The target was a diguanylate cyclase from Gammaproteobacteria.

Target sequence: MHIDHINISAPKAVLAIEKDFFCKVFQLAIGYRPNFSRNGYWLYATQTDSKDKNALVHLTESDEHSASPVKHYLDHVAFQLTGLARLLAKLDELGISYRTDSLPDIVMTQVFFTSPAGIGLEANFLNEIISP

Starting antibody Fv, with heavy chain (HC) and light chain (LC) each numbered sequentially: VH: QVQLVQSGAEVKKPGASVKVSCKGSGYTVIFQAAHWVRQAPGQRLEWIGEINFAIGTTKYNQKFKGRVTLTVDISASTAYMELSSLRSEDTAVYYCARGSATEYVTKFDIWGQGTLVTVSS VL: DVVMTQSPLSLPVTPGEPASISCRSSQSLVNKYGENQLNWYLQKPGQSPQLLIYGASNRASGVPDRFSGSGSGTDFTLKISRVEAEDVGVYYCMQALQLPFTFGQGTKVEIK

Computed backbone of the complex, before any changes:
């Protein structure tokens, strides 16, 4: 069993910003999406060993969803990536605040940040460390 | 150049409203918050509130709740602060500042030039 | 509201001398990650505030290394190792842990 995807539902303007963010930061690509009654995007990983690619992130247009300043019980979603230096440079370029943590026992660097829509995110990197 | 440029000085009568603009340039606004801070003559700095550019959520200093409204125009890269029911005590320089919208790092690294609002009969 | 108290409120200095400014908060400024949410700003005469130090001890971009911040919890210090004439102005500490964000009274640094 594995997680097939996450779905983020938001008004059209917020959704477009979120789509651009995921494509730039997580190097996802817009791909095939069935012709649903609600508009949206399916975002596909370009960093995978799997032959059976799927859309990791679904974005669905919804006027029934709104932003909230209150923290949710779902604190964050984590993506395992390669290219720590590239991610940090991209976050800096875009002016996105982040926090890093190190798990030395498993040689993992974690990077925590928030999407424009307020979704808590982690990018983690095996066998990569922050250069001094 | 990363900068914040505010609208010009305003003179208002008690009971009126004022709307101050703050235009950002040289950076991507949708990843930031606009903060508003004022300084009355000879007084310390006072935080008014913040607005997230991407989603428009706001946080206000309770002292101003009900009188202040923060808005953004993403296409113009501009934040607005409207303060209503003005009193003479609201005479101050009003600054906008760029800050993170996240709890991890909160700092005001770029400030506008300030807008003097004078409230007098 | 978190009360921020600065000392001294006025600090006359001679260029080349060190200077030290204290900031105390009414409660701890340590967040859940162990980070001190304390910033220092300088407002030079006739100018907007400018960021000097964030997170108690980190210099902002372009800030000379003669400025340093230290402290943790409720007690914080800004030091200028050798004051220069351009360093005159009002120094403010600010807590960024709890809303509303609050500033100290300011410390006016001036040439004596």
């Amino acid at each position: 069993m594995h997680i097939d995807h996450i779905n983020i539902s938001a008004p059209k303007a917020v959704l477009a910003i979120e789509k651009d963010f995921f494509c730039k930061v997580f190097q996802l690509a817009i791909g095939y999406r069935p012709n649903f009654s609600r508009n949206g995007y399916w975002l596909y990983a370009t960093q995978t060993d799997s032959k059976d690619k799927n859309a990791l992130v679904h974005l669905t247009e919804s006027d029934e969803h709104s932003a909230s300043p209150v923290k949710h019980y779902l604190d964050h979603v984590a993506f395992q990536l390669t290219g720590l230096a590239r991610l940090l440079a991209k976050l800096d370029e875009l002016g996105i605040s982040y926090r890093t943590d190190s798990l030395p026992d498993i040689v993992m660097t974690q990077v925590f940040f928030t999407s424009p829509a307020g979704i808590g995110l982690e990018a983690n990197f095996l066998n990569e460390i922050i250069s001094p | 150049q990363v900068q914040l440029v505010q609208s010009g000085a305003e003179v208002k009568k008690p009971g009126a409203s004022v709307k101050v603009s703050c235009k950002g340039s040289g950076y991507t606004v949708i990843f930031q918050a606009a903060h508003w801070v004022r300084q009355a003559p000879g007084q310390r700095l006072e935080w008014i509130g913040e607005i997230n550019f991407a989603i428009g959520t706001t946080k206000y200093n309770q002292k101003f709740k009900g009188r202040v409204t923060l808005t953004v125009d993403i296409s113009a890269s501009t934040a607005y602060m409207e303060l209503s029911s003005l009193r003479s005590e609201d005479t101050a320089v009003y600054y906008c500042a760029r800050g993170s919208a996240t709890e991890y790092v909160t700092k005001f690294d770029i400030w506008g030039q300030g807008t003097l609002v004078t409230v007098s009969s | 509201d978190v009360v921020m108290t600065q000392s001294p409120l006025s600090l006359p200095v001679t260029p080349g001398e060190p200077a030290s400014i204290s900031c105390r908060s009414s409660q701890s400024l340590v967040n859940k990650y162990g980070e001190n949410q304390l910033n220092w700003y300088l407002q030079k005469p006739g100018q907007s505030p400018q960021l000097l130090i964030y997170g108690a001890s980190n210099r902002a971009s372009g800030v000379p290394d003669r400025f340093s911040g230290s402290g943790s919890g409720t007690d914080f210090t800004l030091k200028i190792s050798r004051v220069e004439a351009e360093d005159v102005g009002v120094y403010y500490c600010m807590q960024a842990l709890q809303l509303p964000f609050t500033f100290g009274q300011g410390t006016k640094v001036e040439i004596k």

All structures and binding outcomes here were predicted by computer, not measured.

## Variant 1: LC K32W

In the starting design, which served as the first reference, LC K32 lay close to another positive residue, target K71. Its replacement with tryptophan was predicted to diminish binding. No reliable bound structure emerged. Any relief from charge repulsion may have been outweighed by the difficulty of fitting a bulky indole ring.

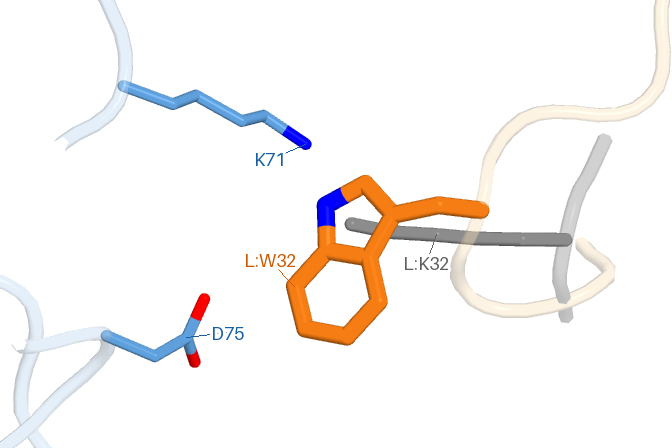
LC K32W with target K71 and D75, showing the old side chain in gray, the new one in orange and target residues in blue. Only one of the repeated predictions is pictured each time, with dashes for its possible hydrogen bonds; the description keeps to bonds found in a majority of the models.

## Variant 2: HC A54Y + HC T57F + LC Y33E

Before these replacements, HC A54 rested on target P116, HC T57 on target A67, and LC Y33 on target R99. The variant was a poorer predicted binder, and its placement was uncertain. Two new rings may have crowded CDR-H2, or the LC tyrosine may have been missed; the effects could not be separated.

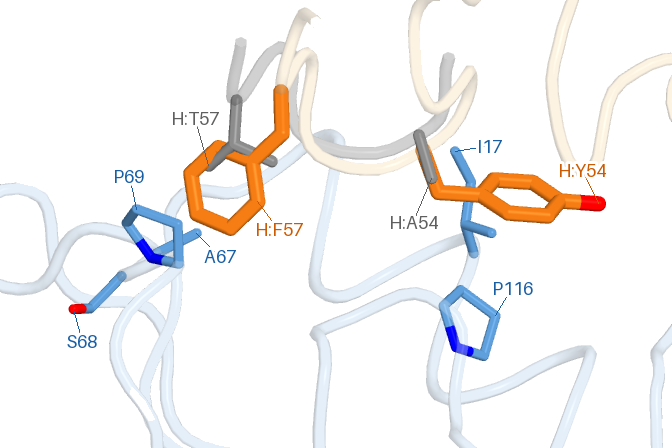
HC A54Y + HC T57F with target I17, A67 and P116.

## Variant 3: HC I55L

HC I55 in CDR-H2 touched target A67 and A117. Changing it to leucine was predicted to boost binding, and this variant became the reference. Leucine kept both contacts, while HC F31 and HC I74 gained contact with target I17 and HC T57 lost target A67. Moving the side-chain branch farther from the backbone probably let the antibody settle better against the target.

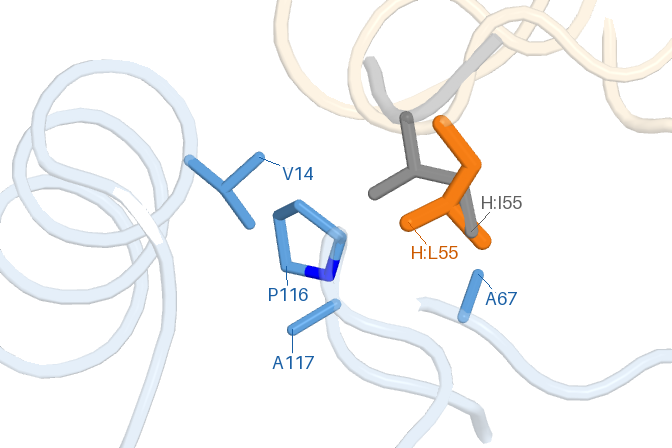
HC I55L with target V14, A67, P116 and A117.

## Variant 4: HC L55Y

Tyrosine next replaced HC L55, which lay against target A67 and A117. By the model, this variant was much less likely to bind. Its contacts could not be assigned, but a site that accepted isoleucine and leucine plausibly lacked room for a long, rigid ring.

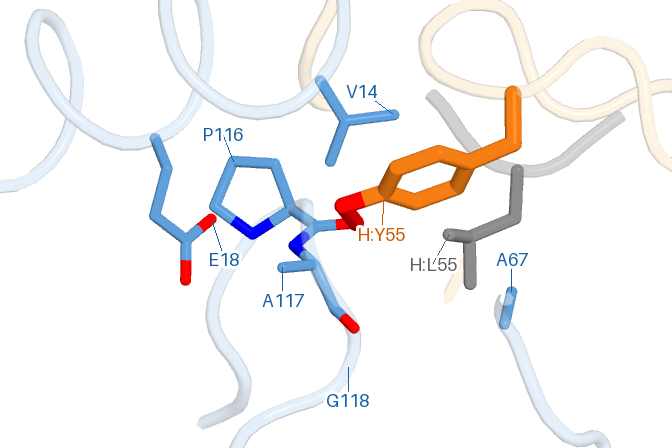
HC L55Y with target V14, E18, A67 and A117.

## Variant 5: HC I30S + HC A101Y + LC N31D

Of the residues replaced here, HC I30 touched target I17, while HC A101 and LC N31 made no lasting contact. The combination was a better predicted binder and became the reference.

HC S30 still met target I17, HC Y101 grazed target S115 and P116, and LC D31 found no partner. HC Q32 gained a hydrogen bond to the backbone of target L94, although HC F31 lost target I96. The smaller serine may have let CDR-H1 shift, but no single replacement could be credited.

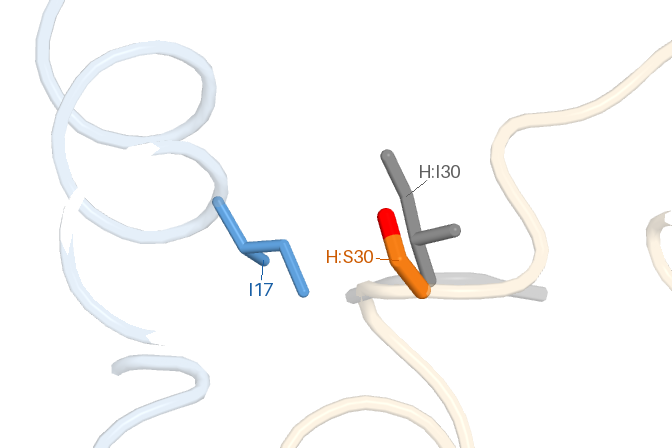
HC I30S beside target I17.

## Variant 6: HC Y104M

HC Y104 in CDR-H3 lay across target S97, R99, F112 and F113. Methionine left predicted binding about the same, so the reference kept tyrosine. The new side chain touched target S97, Y98, R99 and F112, suggesting that covering this surface mattered more than having a ring or hydroxyl.

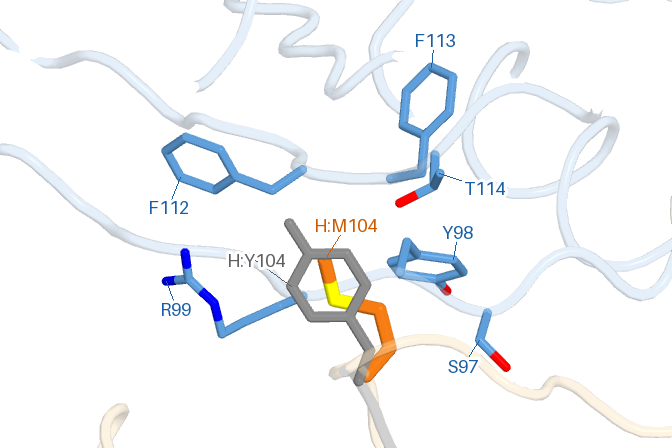
HC Y104M with target S97, Y98, R99, F112 and F113.

## Variant 7: HC F31V + HC Q32M + HC Y101H

In the reference, HC F31 nestled among target I17, D20, F21, K24, L94 and P116. HC Q32 hydrogen-bonded to the backbone of target L94 and G95, and HC Y101 brushed target S115 and P116. Replacing all three was predicted to diminish binding sharply.

HC V31 only just reached target L94, HC M32 touched target I96 without the backbone bonds, and HC H101 had no stable contact. HC T28 also lost a hydrogen bond to target K24. Lost packing and lost hydrogen bonds could both have contributed.

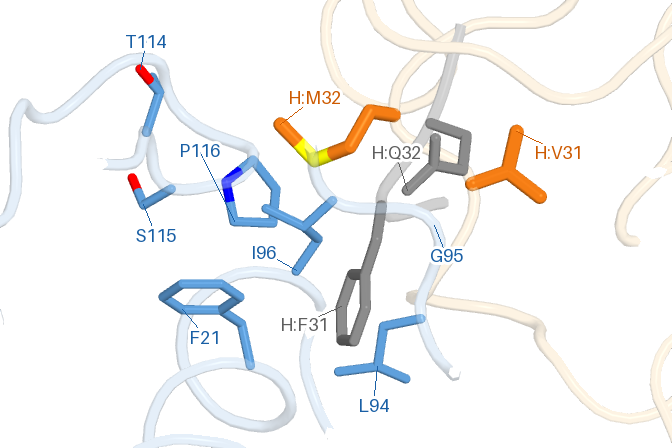
HC F31V + HC Q32M with target F21, L94, G95, I96 and P116.

## Variant 8: HC F31L

HC F31, seated between target I17, F21, L94, P116 and their neighbors, was changed on its own to leucine. The result was a much poorer predicted binder, with no dependable complex. Leucine is also hydrophobic, so the pocket seemed to need the size and flat shape of phenylalanine.

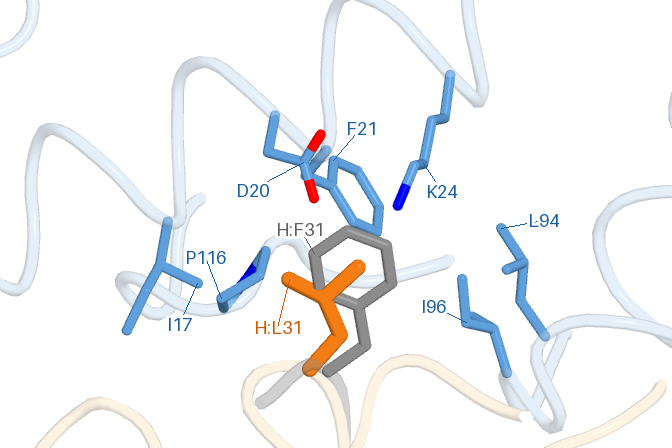
HC F31L overlaid on the reference pose, with target I17, F21, L94 and P116.

## Variant 9: HC S30D

Aspartate replaced HC S30, which sat against target I17. The model rated this variant far less likely to bind and could not place it reliably. Both isoleucine and serine had been accommodated, so charge was the likely problem: a carboxylate is costly to strip of water beside a hydrophobic residue.

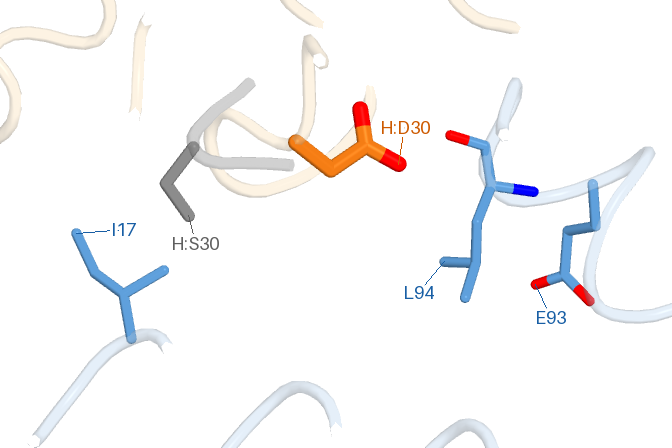
HC S30D overlaid on the reference pose, with target I17, E93 and L94.

## Variant 10: HC R98Q

HC R98, at the base of CDR-H3, made only glancing contact with target D92, E93, L94 and G95. Glutamine there was predicted to diminish binding greatly, and the bound geometry was unresolved. Such light contacts did not explain the size of the loss. Arginine may have attracted the acidic target D92 and E93, or supported the shape of its own loop.

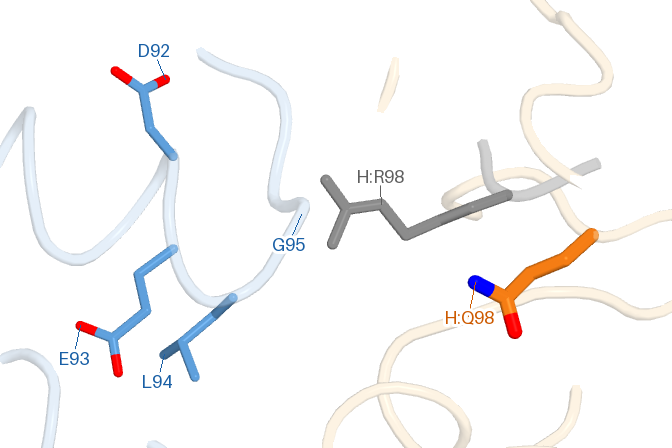
HC R98Q with target D92, E93, L94 and G95.

## Variant 11: HC F31A

This replacement removed the HC F31 ring from the pocket lined by target I17, F21, L94 and P116. The variant was much less likely to bind, by the model, and had no well-defined placement. A methyl group presumably left the pocket largely empty, consistent with the leucine result.

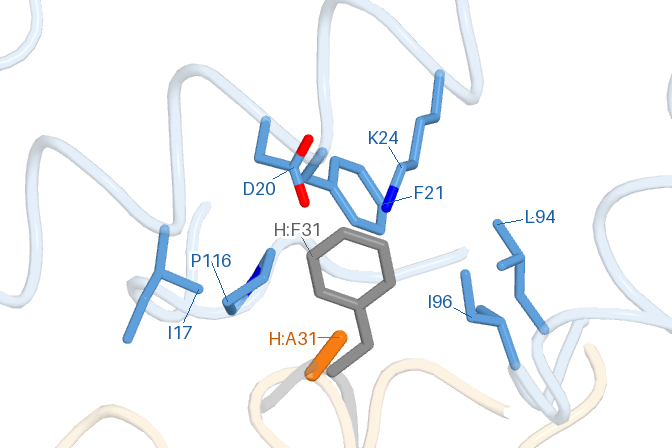
HC F31A overlaid on the reference pose, with target I17, F21, L94 and P116.

## Variant 12: HC L55I + HC R98K + HC Y101R

HC L55 had touched target V14, A67 and A117, while HC R98 skimmed target D92 through G95 and HC Y101 skimmed target S115 and P116. Together, the replacements made a far poorer predicted binder whose contacts were uncertain. Isoleucine had already proved less favorable at HC 55. Lysine preserved the charge at HC 98 but perhaps not arginine's hydrogen bonding, though its share of the loss was unknown.

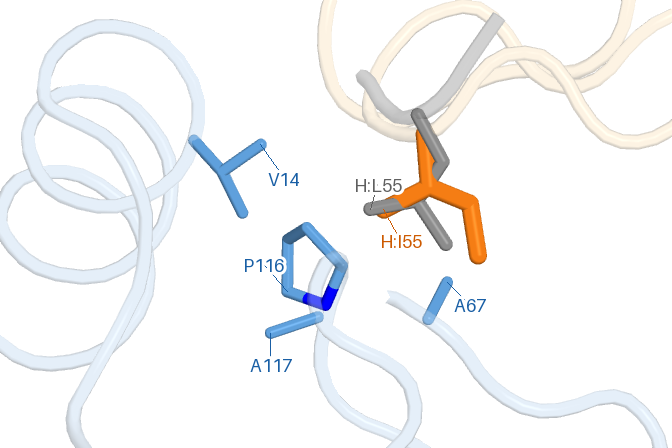
HC L55I with target V14, A67, P116 and A117.

## Variant 13: HC R98G

Glycine replaced HC R98 at the fringe of target D92 through G95. This was predicted to diminish binding severely, leaving no trustworthy complex. As with glutamine, losing the charge or support for the loop was a plausible cause, perhaps compounded by glycine's flexibility.

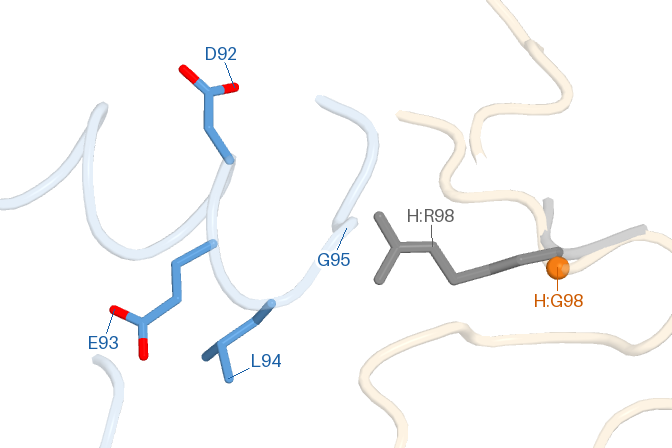
HC R98G overlaid on the reference pose, with target D92 through G95.

## Variant 14: HC S30P + HC F31Y + HC L55K

These replacements affected HC S30 on target I17, HC F31 in the pocket around target F21, and HC L55 against target V14, A67 and A117. By the model, the variant was far less likely to bind, and no clear placement emerged. Proline could have distorted CDR-H1, while the tyrosine hydroxyl and lysine charge could have suited their nonpolar surroundings poorly. None was tested alone.

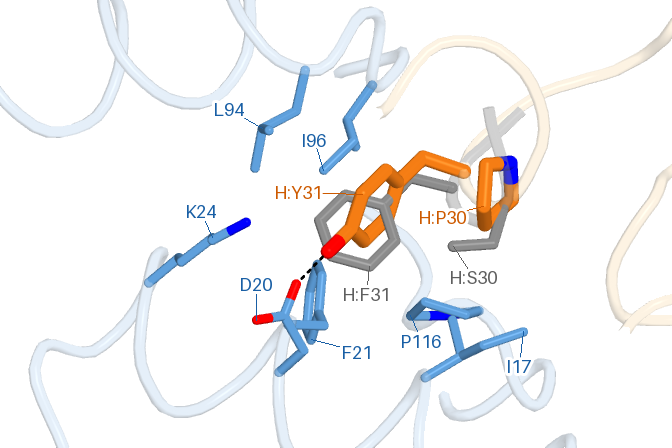
HC S30P + HC F31Y with target I17, D20, F21, K24 and L94.

## Variant 15: LC D31N

LC D31, which had no persistent target contact, was returned to asparagine. This was predicted to boost binding, and the variant became the reference. LC N31 likewise had no steady partner, but LC E35 now lay against target R99. The effect was probably indirect, perhaps through less repulsion within CDR-L1. It also suggested that the gain in variant 5 had come from one or both HC replacements.

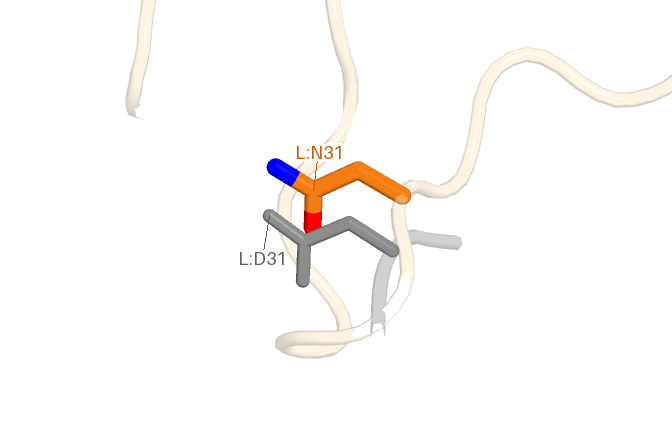
LC D31N, with no target residue near enough to show.

## Variant 16: HC Q32N

HC Q32, hydrogen-bonded to the backbone of target L94 and G95, was shortened to asparagine. The variant was more likely to bind, by the model, and became the reference. Both bonds remained, HC R98 gained one to the backbone of target E93, and HC K107 formed a salt bridge with target D92, while HC I74 lost target I17. The shorter amide may have drawn CDR-H3 toward this acidic helix end.

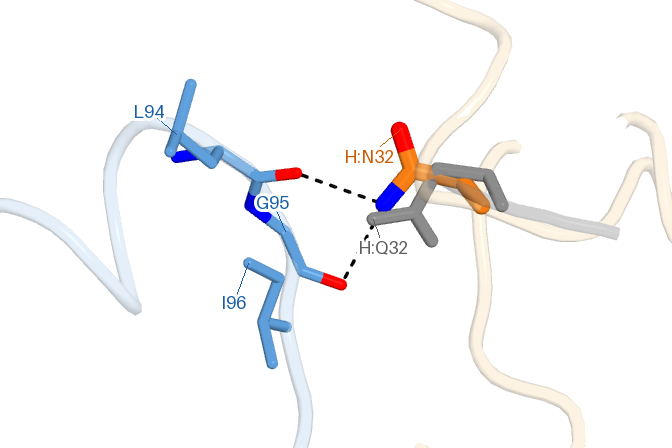
HC Q32N with target L94, G95 and I96.

## Variant 17: HC N32I

Isoleucine replaced HC N32, whose amide bonded to the backbone of target L94 and G95. This gave a much poorer predicted binder with no reliable bound structure. Isoleucine's side chain cannot form hydrogen bonds, so it probably left those backbone groups without partners.

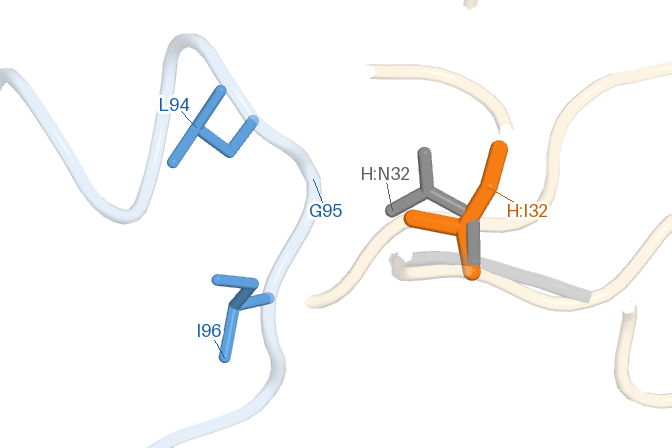
HC N32I with target L94, G95 and I96.

## What the predictions favored

Variant 16 was the best overall, a far better predicted binder than the start, with a confidently modeled interface. It carried HC I30S + HC Q32N + HC I55L + HC A101Y and the original LC.

Final sequence: VH: QVQLVQSGAEVKKPGASVKVSCKGSGYTVSFNAAHWVRQAPGQRLEWIGEINFALGTTKYNQKFKGRVTLTVDISASTAYMELSSLRSEDTAVYYCARGSYTEYVTKFDIWGQGTLVTVSS VL: DVVMTQSPLSLPVTPGEPASISCRSSQSLVNKYGENQLNWYLQKPGQSPQLLIYGASNRASGVPDRFSGSGSGTDFTLKISRVEAEDVGVYYCMQALQLPFTFGQGTKVEIK

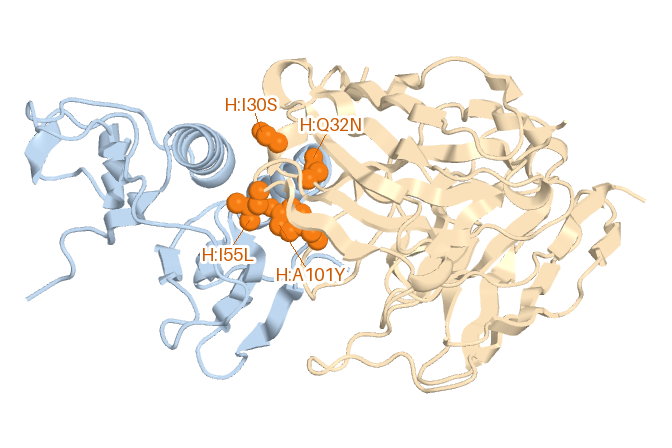
The final complex, with the target in pale blue, the binder in pale orange and side chains that differ from the start as orange spheres.

The predictions favored an interface built around CDR-H1: phenylalanine at HC 31 in the pocket around target I17, F21, L94 and P116, and a short amide at HC 32 for the backbone of target L94 and G95. Around these, they preferred an uncharged residue such as serine at HC 30, leucine at HC 55 against target V14 and A67, and arginine at HC 98 beside target E93.

CDR-H3 added hydrogen bonds to target S97 and salt bridges from HC E103 to target K71 and from HC K107 to target D92, although these were not tested directly. HC 104 accepted either tyrosine or methionine over the target's strands.

The choices to avoid, by the model, were smaller side chains at HC 31, a nonpolar one at HC 32, negative charge at HC 30, bulky rings at HC 55 or LC 32, and loss of the arginine at HC 98.